The target is an HTH HARE-type domain-containing protein from Anaerolineae, and the sequence here may be a single domain of it. The site of interest combines helical surface with loops, including the N-terminal stretch. The binder is a nanobody (VHH).

Target sequence: MKILEPDYNSPPITDQALKILDVLQDKPGEWMKRKEIALALGKRRLTPYDIELLQRLCDEKLAEIGKRPNPTPIGFEYAYRAMSED

Starting nanobody: QVQLQESGGGLVQAGGSLRLSCAASEHIDGINVAGWFRQAPGKEREFVAAINLLRRSTYYADSVKGRFTISRDNAKRTQYLQMSSLKPEDTAVYYCAASTGIYVSTRPEDYAYWGQGTQVTVSS

A model of the two together, with the target as the first chain:
């Protein structure tokens, strides 16, 4: 097993990040839009901080991000799912 | 400041079972790994089991695999070690441990939080 580097310059995985990850892990293999994640957290919408935490989870390979087409001017929206570990 | 507290140790006959519990005295943000170690007299503290809360995965030393089960109740901030088919060589002081890291380690020095230990004695 690998050990964690003791010198932490990057943010830790906080309880709030873990709550977001738990939401994704409760529906393994399912893509969740930001609105769906917010609802599962009991929120009307994700805050900018929640989005940063989602990005951190993706950076650590705990979650993955995808794009789904939609009828907005941008043409897509983000969706997330927990990374499978096999 | 933060202290872990073990309970559930005691004397048991070989083949028996015990359930150890470990609770934190207060909330610690960012605990991602929960573990158990043990130390028999005259031996170094050795890894027993751990759970990675980020990946929902469990890890066991070969000597206990199939006999011990680690679990965690996050709402109660309590981790458990269910020990079954106990052998005299399982006799040791058992310590719970916790880490803010994102990976499980078998090295005691990689854990920042420790309990005071609880004695488990398995008679033949």
């Amino acid at each position: 097993m690998k050990i964690l580097e003791p010198d932490y310059n990057s943010p830790p995985i906080t309880d709030q990040a873990l709550k977001i990850l738990d939401v994704l892990q409760d529906k393994p293999g399912e893509w969740m839009k930001r609105k769906e994640i917010a609802l599962a957290l009991g929120k009307r919408r994700l805050t900018p901080y929640d989005i940063e935490l989602l990005q951190r989870l993706c950076d650590e390979k705990l979650a993955e991000i995808g794009k789904r087409p939609n009828p907005t001017p941008i043409g897509f929206e983000y969706a997330y799912r927990a990374m499978s570990e096999d | 400041q933060v202290q872990l507290q073990e309970s559930g140790g005691g004397l048991v006959q070989a083949g028996g079972s015990l359930r150890l519990s470990c609770a934190a005295s207060e909330h610690i943000d960012g605990i991602n790994v929960a573990g158990w170690f043990r130390q028999a007299p005259g031996k170094e503290r050795e890894f027993v089991a751990a759970i990675n809360l980020l990946r929902r995965s469990t890890y066991y030393a070969d000597s206990v695999k199939g006999r011990f089960t680690i679990s965690r109740d996050n709402a109660k901030r309590t981790q458990y070690l269910q020990m079954s088919s106990l052998k005299p060589e399982d006799t040791a002081v058992y310590y719970c441990a916790a880490s803010t890291g994102i990976y499980v380690s078998t090295r005691p020095e990689d854990y920042a939080y420790w309990g005071q230990g609880t004695q488990v004695t398995v008679s033949s």

All structures and binding effects here are computed predictions, not experimental measurements. Numbering is sequential along each chain rather than by an antibody scheme, and residues belong to the nanobody unless marked as the target's. Each variant is made from, and compared with, the running best. That is initially the starting design, which has no reliable modelled pose.

Problem: What do R56V and Y59I, both in CDR2, do to binding?

Solution: They weaken predicted binding. A positive charge and an aromatic ring give way to branched hydrocarbons, but neither design docks convincingly, so contacts cannot explain the loss.

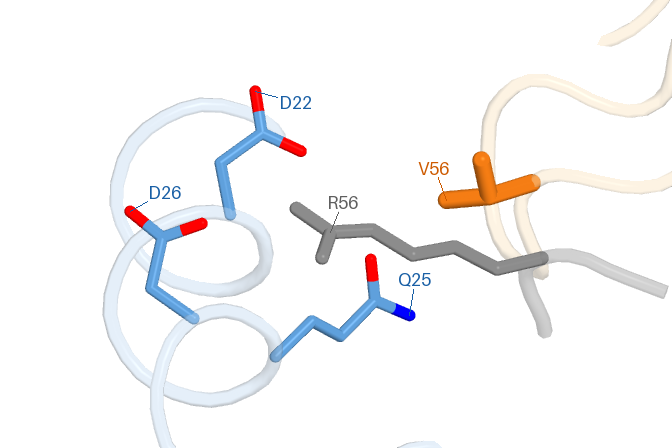
R56V near target D22, Q25 and D26, with the old side chain gray, the new one orange and target residues blue. Throughout, dashed lines are the polar contacts of just the one model drawn; the description keeps to bonds found in a majority of the models.

Problem: Is Y103V, in CDR3, deleterious to binding?

Solution: No, it is predicted to be neutral. The smaller valine rests against target L4, but this hydrophobic contact brings no clear advantage.

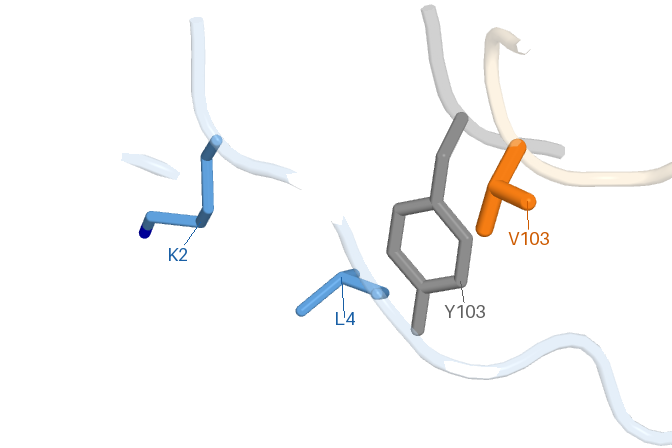
Y103V near target K2 and L4.

Problem: Do R55S in CDR2 and G101P in CDR3 cost us anything?

Solution: Yes, predicted binding declines. One removes a charge and the other stiffens the backbone. With the pose still uncertain, the cause is unknown.

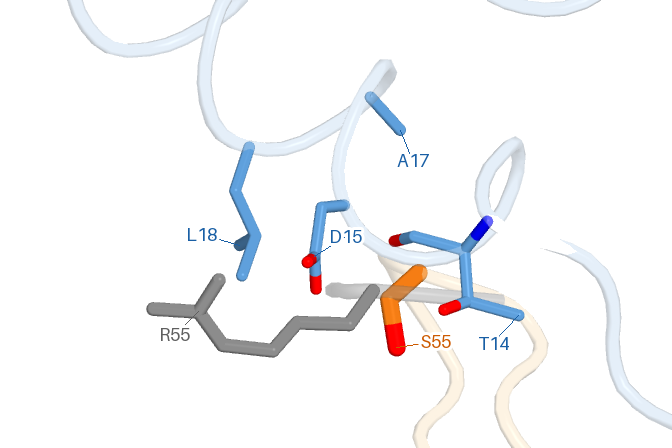
R55S near target T14, D15, A17 and L18, with the old binder laid onto the new pose.

Problem: Would G101I, in CDR3, be a gain or a loss?

Solution: Neither, in the model. Isoleucine adds a hydrophobic side chain that meets target Y8, without evident benefit. The starting design remains the running best.

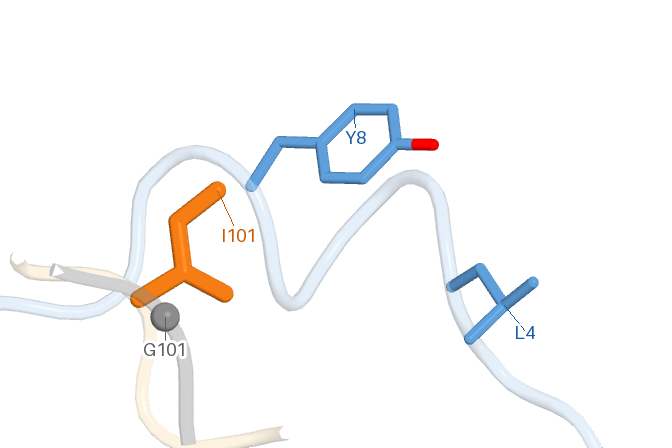
G101I near target L4 and Y8.

Problem: What does Y103D, in CDR3, do to binding?

Solution: It greatly strengthens predicted binding and becomes the running best. The aspartate makes no consistent target contact, so contacts do not explain the gain. Since valine was neutral here, simply removing the ring seems insufficient, and polarity or charge may matter.

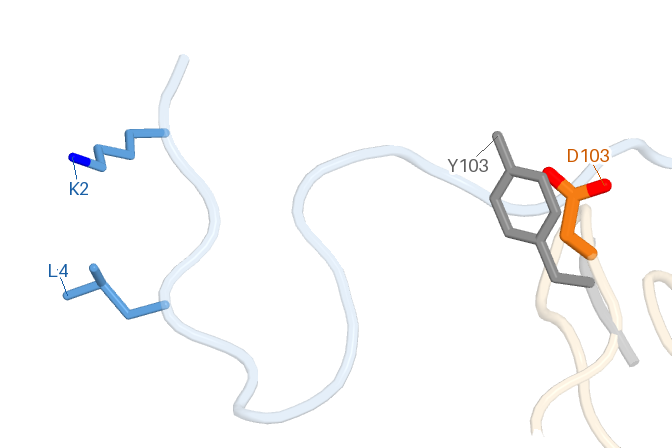
Y103D near target K2 and L4.

Problem: Is D29P, in CDR1, deleterious to binding?

Solution: Yes, severely so in the prediction. D29 lies against target T14 and D15 and hydrogen bonds to the backbone of the latter, despite their like charges. Proline has no polar side chain to offer, and the pose becomes unreliable.

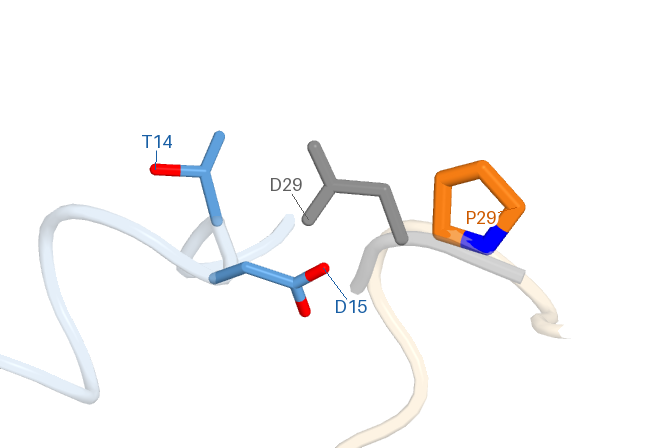
D29P near target T14 and D15, with the variant laid onto the earlier design's pose.

Problem: Does D29G cost us anything?

Solution: Yes, much predicted binding is lost, along with a dependable pose. Flexible glycine fares like rigid proline, suggesting that the aspartate's packing and hydrogen bond outweigh any repulsion from target D15.

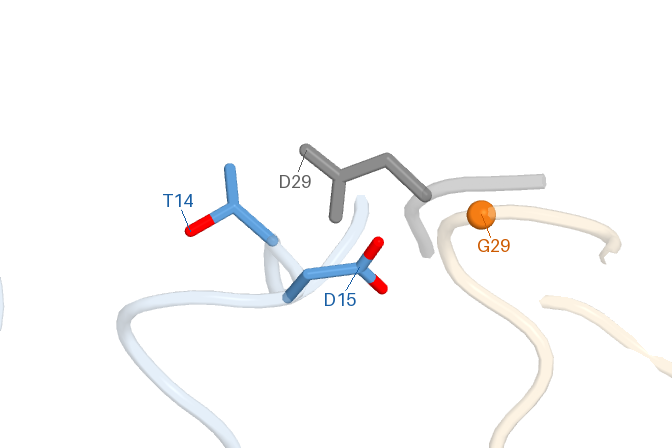
D29G near target T14 and D15.

Problem: Would L53Y, in CDR2, be a gain or a loss?

Solution: A predicted gain, making this the running best. Leucine and tyrosine both only graze target L18 and Q25, so the contacts leave the improvement unexplained.

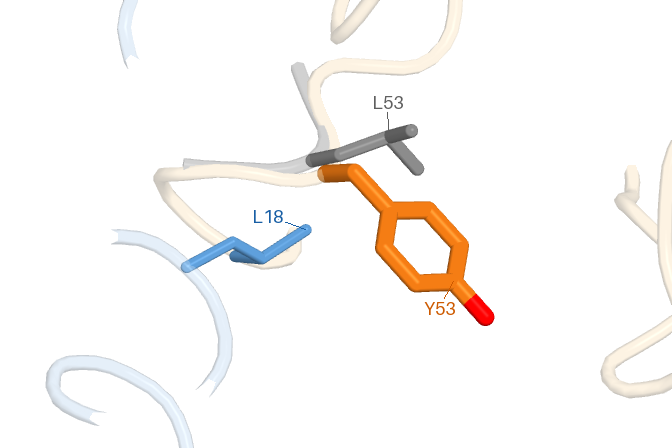
L53Y near target L18.

Problem: What does T106L, in CDR3, do to binding?

Solution: Nothing notable; predicted binding holds steady. Threonine sits against target M1, whereas leucine finds no lasting partner, so that contact appears dispensable. The running best keeps T106.

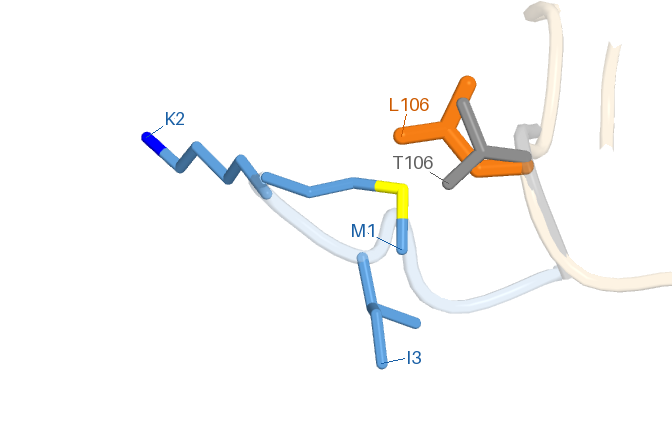
T106L near target M1, K2 and I3.

Problem: Are G30D in CDR1 and Y59N in CDR2 together deleterious?

Solution: Yes, strongly, in the model. G30 brushes target P12, I13 and D15, Y59 leans on target M1, and the variant no longer docks reliably. A new carboxylate near target D15 could crowd or repel it, but neither substitution is isolated.

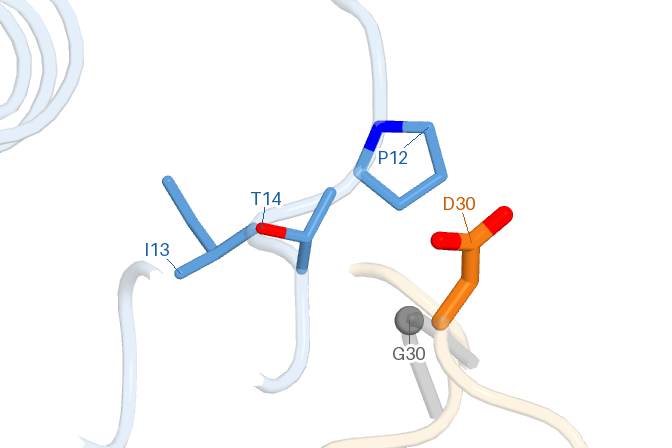
G30D near target P12, I13 and T14, with the variant laid onto the earlier design's pose.

Problem: Do D103Y and D110H, both in CDR3, cost us anything?

Solution: Yes, predicted binding drops. In the running best, D103 now lies against target L4 and D110 grazes target P6; neither replacement holds a contact. The G30 backbone gains a hydrogen bond to target D15, but I102 loses its packing against target I13 and L62. Disturbing that hydrophobic contact may explain the drop.

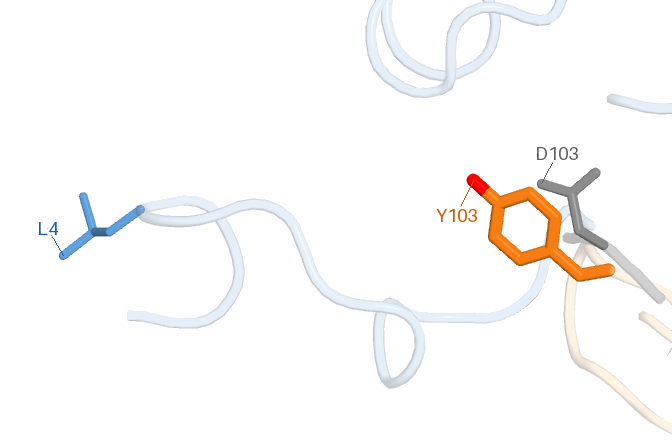
D103Y near target L4.

Problem: Would D29W, in CDR1, be a gain or a loss?

Solution: A large predicted loss, with no trustworthy pose. Bulky tryptophan does no better than proline or glycine beside target T14 and D15. All lack aspartate's hydrogen-bond-accepting side chain, which is plausibly what this spot needs.

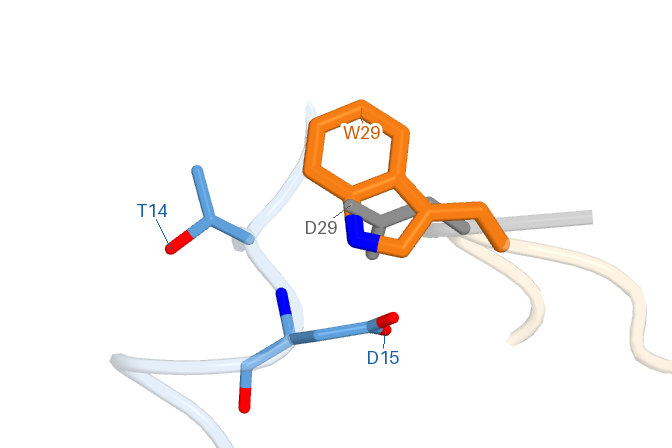
D29W near target T14 and D15.

Problem: What do I102T and R107H, both in CDR3, do to binding?

Solution: They weaken predicted binding. I102 nestles against target I13, E60 and L62, while the smaller, more polar threonine only skims the first two. Position 107 also loses a faint contact with target P6. Reduced hydrophobic packing is a likely cause, though the substitutions are not separated.

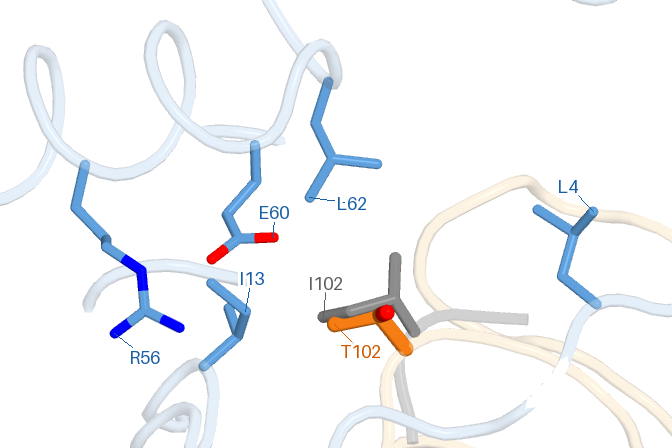
I102T near target L4, I13, R56, E60 and L62.

Problem: Is Y59R, in CDR2, deleterious to binding?

Solution: No, it is computed to be neutral, and Y59 stays. Arginine gives up the tyrosine's contact with target M1, again suggesting that this terminal residue contributes little.

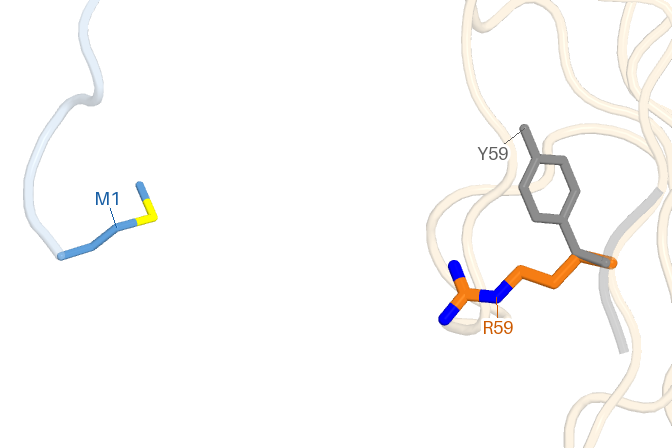
Y59R near target M1.

Problem: Does N32I, in CDR1, cost us anything?

Solution: Yes, predicted binding falls sharply and the pose becomes uncertain. N32 hydrogen bonds to the backbone of target I13. Isoleucine's side chain cannot do this, so the bond probably helps position the loop.

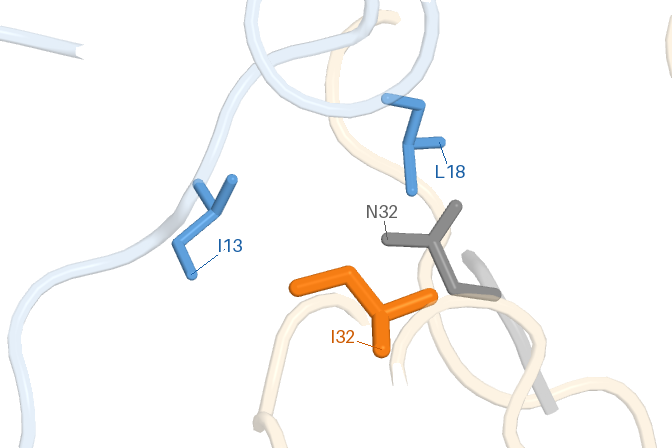
N32I near target I13 and L18.

Problem: Would L54S, in CDR2, be a gain or a loss?

Solution: A large predicted loss. L54 fits against target I13, L21 and L62, and its backbone hydrogen bonds to target Q25. Serine keeps that bond but packs only against target L62, and the pose shifts.

New contacts form, from G30 to target D15 and from N32 and T100 to target I13. However, D29 leaves target T14, N32 loses its hydrogen bond, and the nanobody's R56 loses its salt bridge with target D22. Leucine's nonpolar bulk appears to anchor the wider interface.

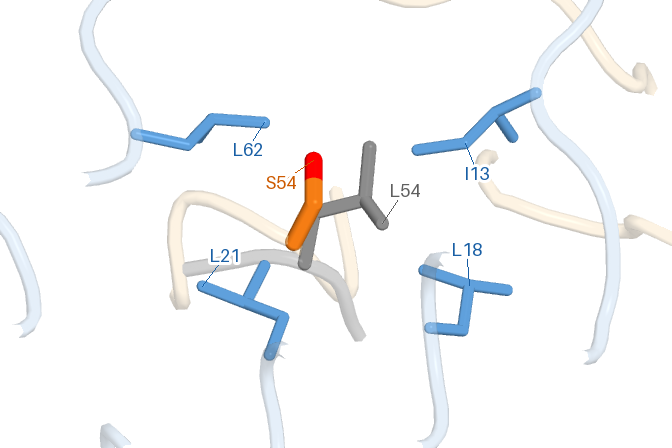
L54S near target I13, L18, L21 and L62.

Problem: What do D103Y and T106L, both in CDR3, do to binding?

Solution: They weaken predicted binding. Tyrosine meets target L4 as aspartate does, and L106 only grazes target M1 and I3. G30 again gains a backbone hydrogen bond to target D15, while I102 parts from target L62. Because T106L alone was neutral, D103Y is the likelier cause; aspartate may help keep neighboring I102 seated.

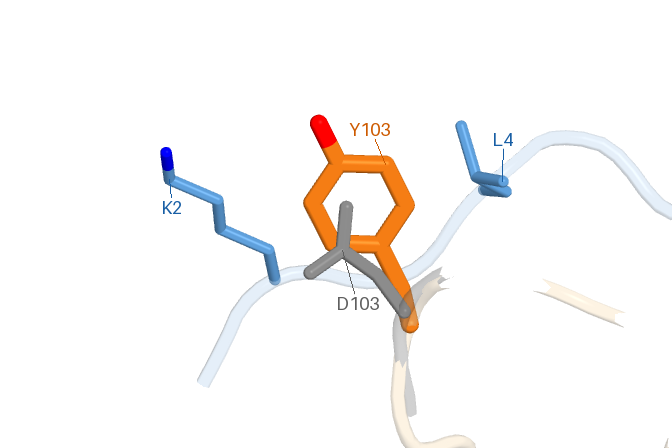
D103Y near target K2 and L4.

Problem: Are Y53V in CDR2 and T100S in CDR3 together deleterious?

Solution: No, the pair is predicted to be advantageous and becomes the running best. Valine settles against target L18, which tyrosine only brushed, and serine preserves threonine's contact with target P12. R55 also gains a hydrogen bond to the backbone of target K61. A closer CDR2 fit may be responsible, but neither substitution can be credited alone.

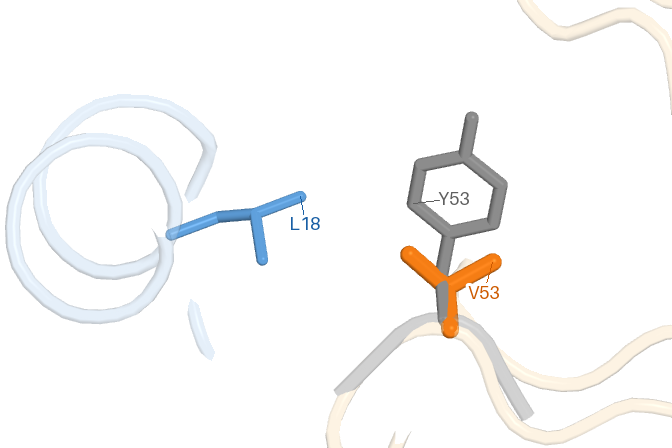
Y53V near target L18.

Problem: Does I102M, in CDR3, cost us anything?

Solution: Yes, a great deal of predicted binding. Methionine still reaches target I13 and E60 but misses target L62. L54 trades target L21 for L18, and the nanobody's R55 and R56 lose hydrogen bonds to the backbone of target K61 and Q25, respectively. A new G30 hydrogen bond and R77 salt bridge, both to target D15, do not compensate. Methionine is also hydrophobic, so isoleucine's branched shape probably matters.

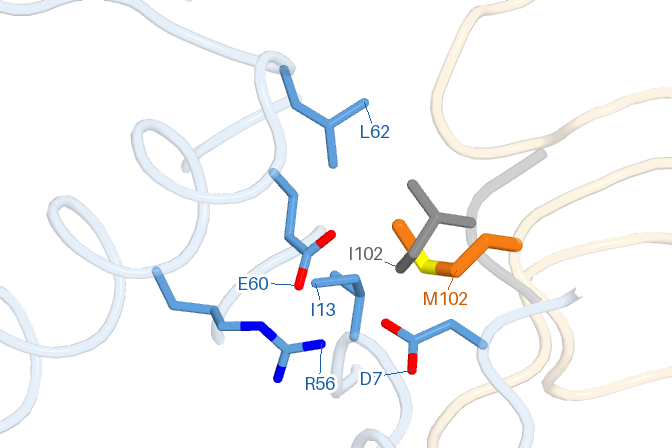
I102M near target D7, I13, R56, E60 and L62.

The best design overall is the Y53V and T100S variant, which differs from the start by L53V, T100S and Y103D. It has a confidently modelled interface and far better predicted binding.

Final nanobody: QVQLQESGGGLVQAGGSLRLSCAASEHIDGINVAGWFRQAPGKEREFVAAINVLRRSTYYADSVKGRFTISRDNAKRTQYLQMSSLKPEDTAVYYCAASSGIDVSTRPEDYAYWGQGTQVTVSS

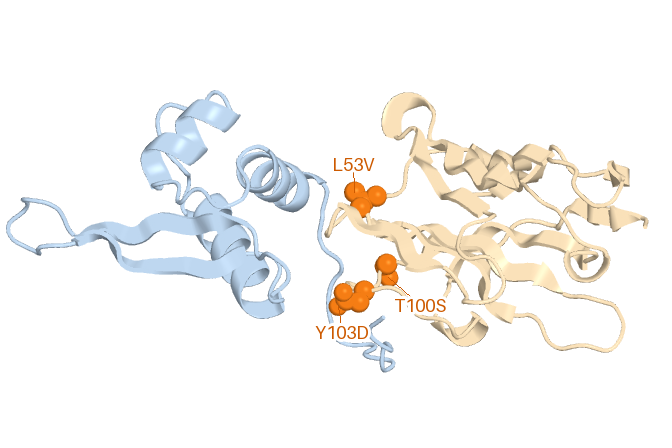
The final complex, with the target pale blue, the nanobody pale orange and side chains that differ from the start as orange spheres.

The predictions favor a hydrophobic center, with L54 against target I13, L21 and L62 and branched I102 against target I13, E60 and L62. Beside it, compact V53 meets target L18 and S100 meets target P12. They also favor aspartate at 103, near target L4, although the reason is uncertain.

Polar side chains surround this center. D29 and N32 hydrogen bond to the backbone of target D15 and I13, respectively, and H27 also bonds to target D15. R55 reaches the backbone of target K61, while the nanobody's R56 forms salt bridges with target D22 and D26 and hydrogen bonds with target Q25. These arginines suit their partners, but neither is tested alone.

Positions 59 and 106, by target M1, appear more tolerant. The predictions argue against removing the hydrogen-bonding groups at 29 and 32, shrinking L54 to a polar residue, reshaping I102, or returning tyrosine to 103.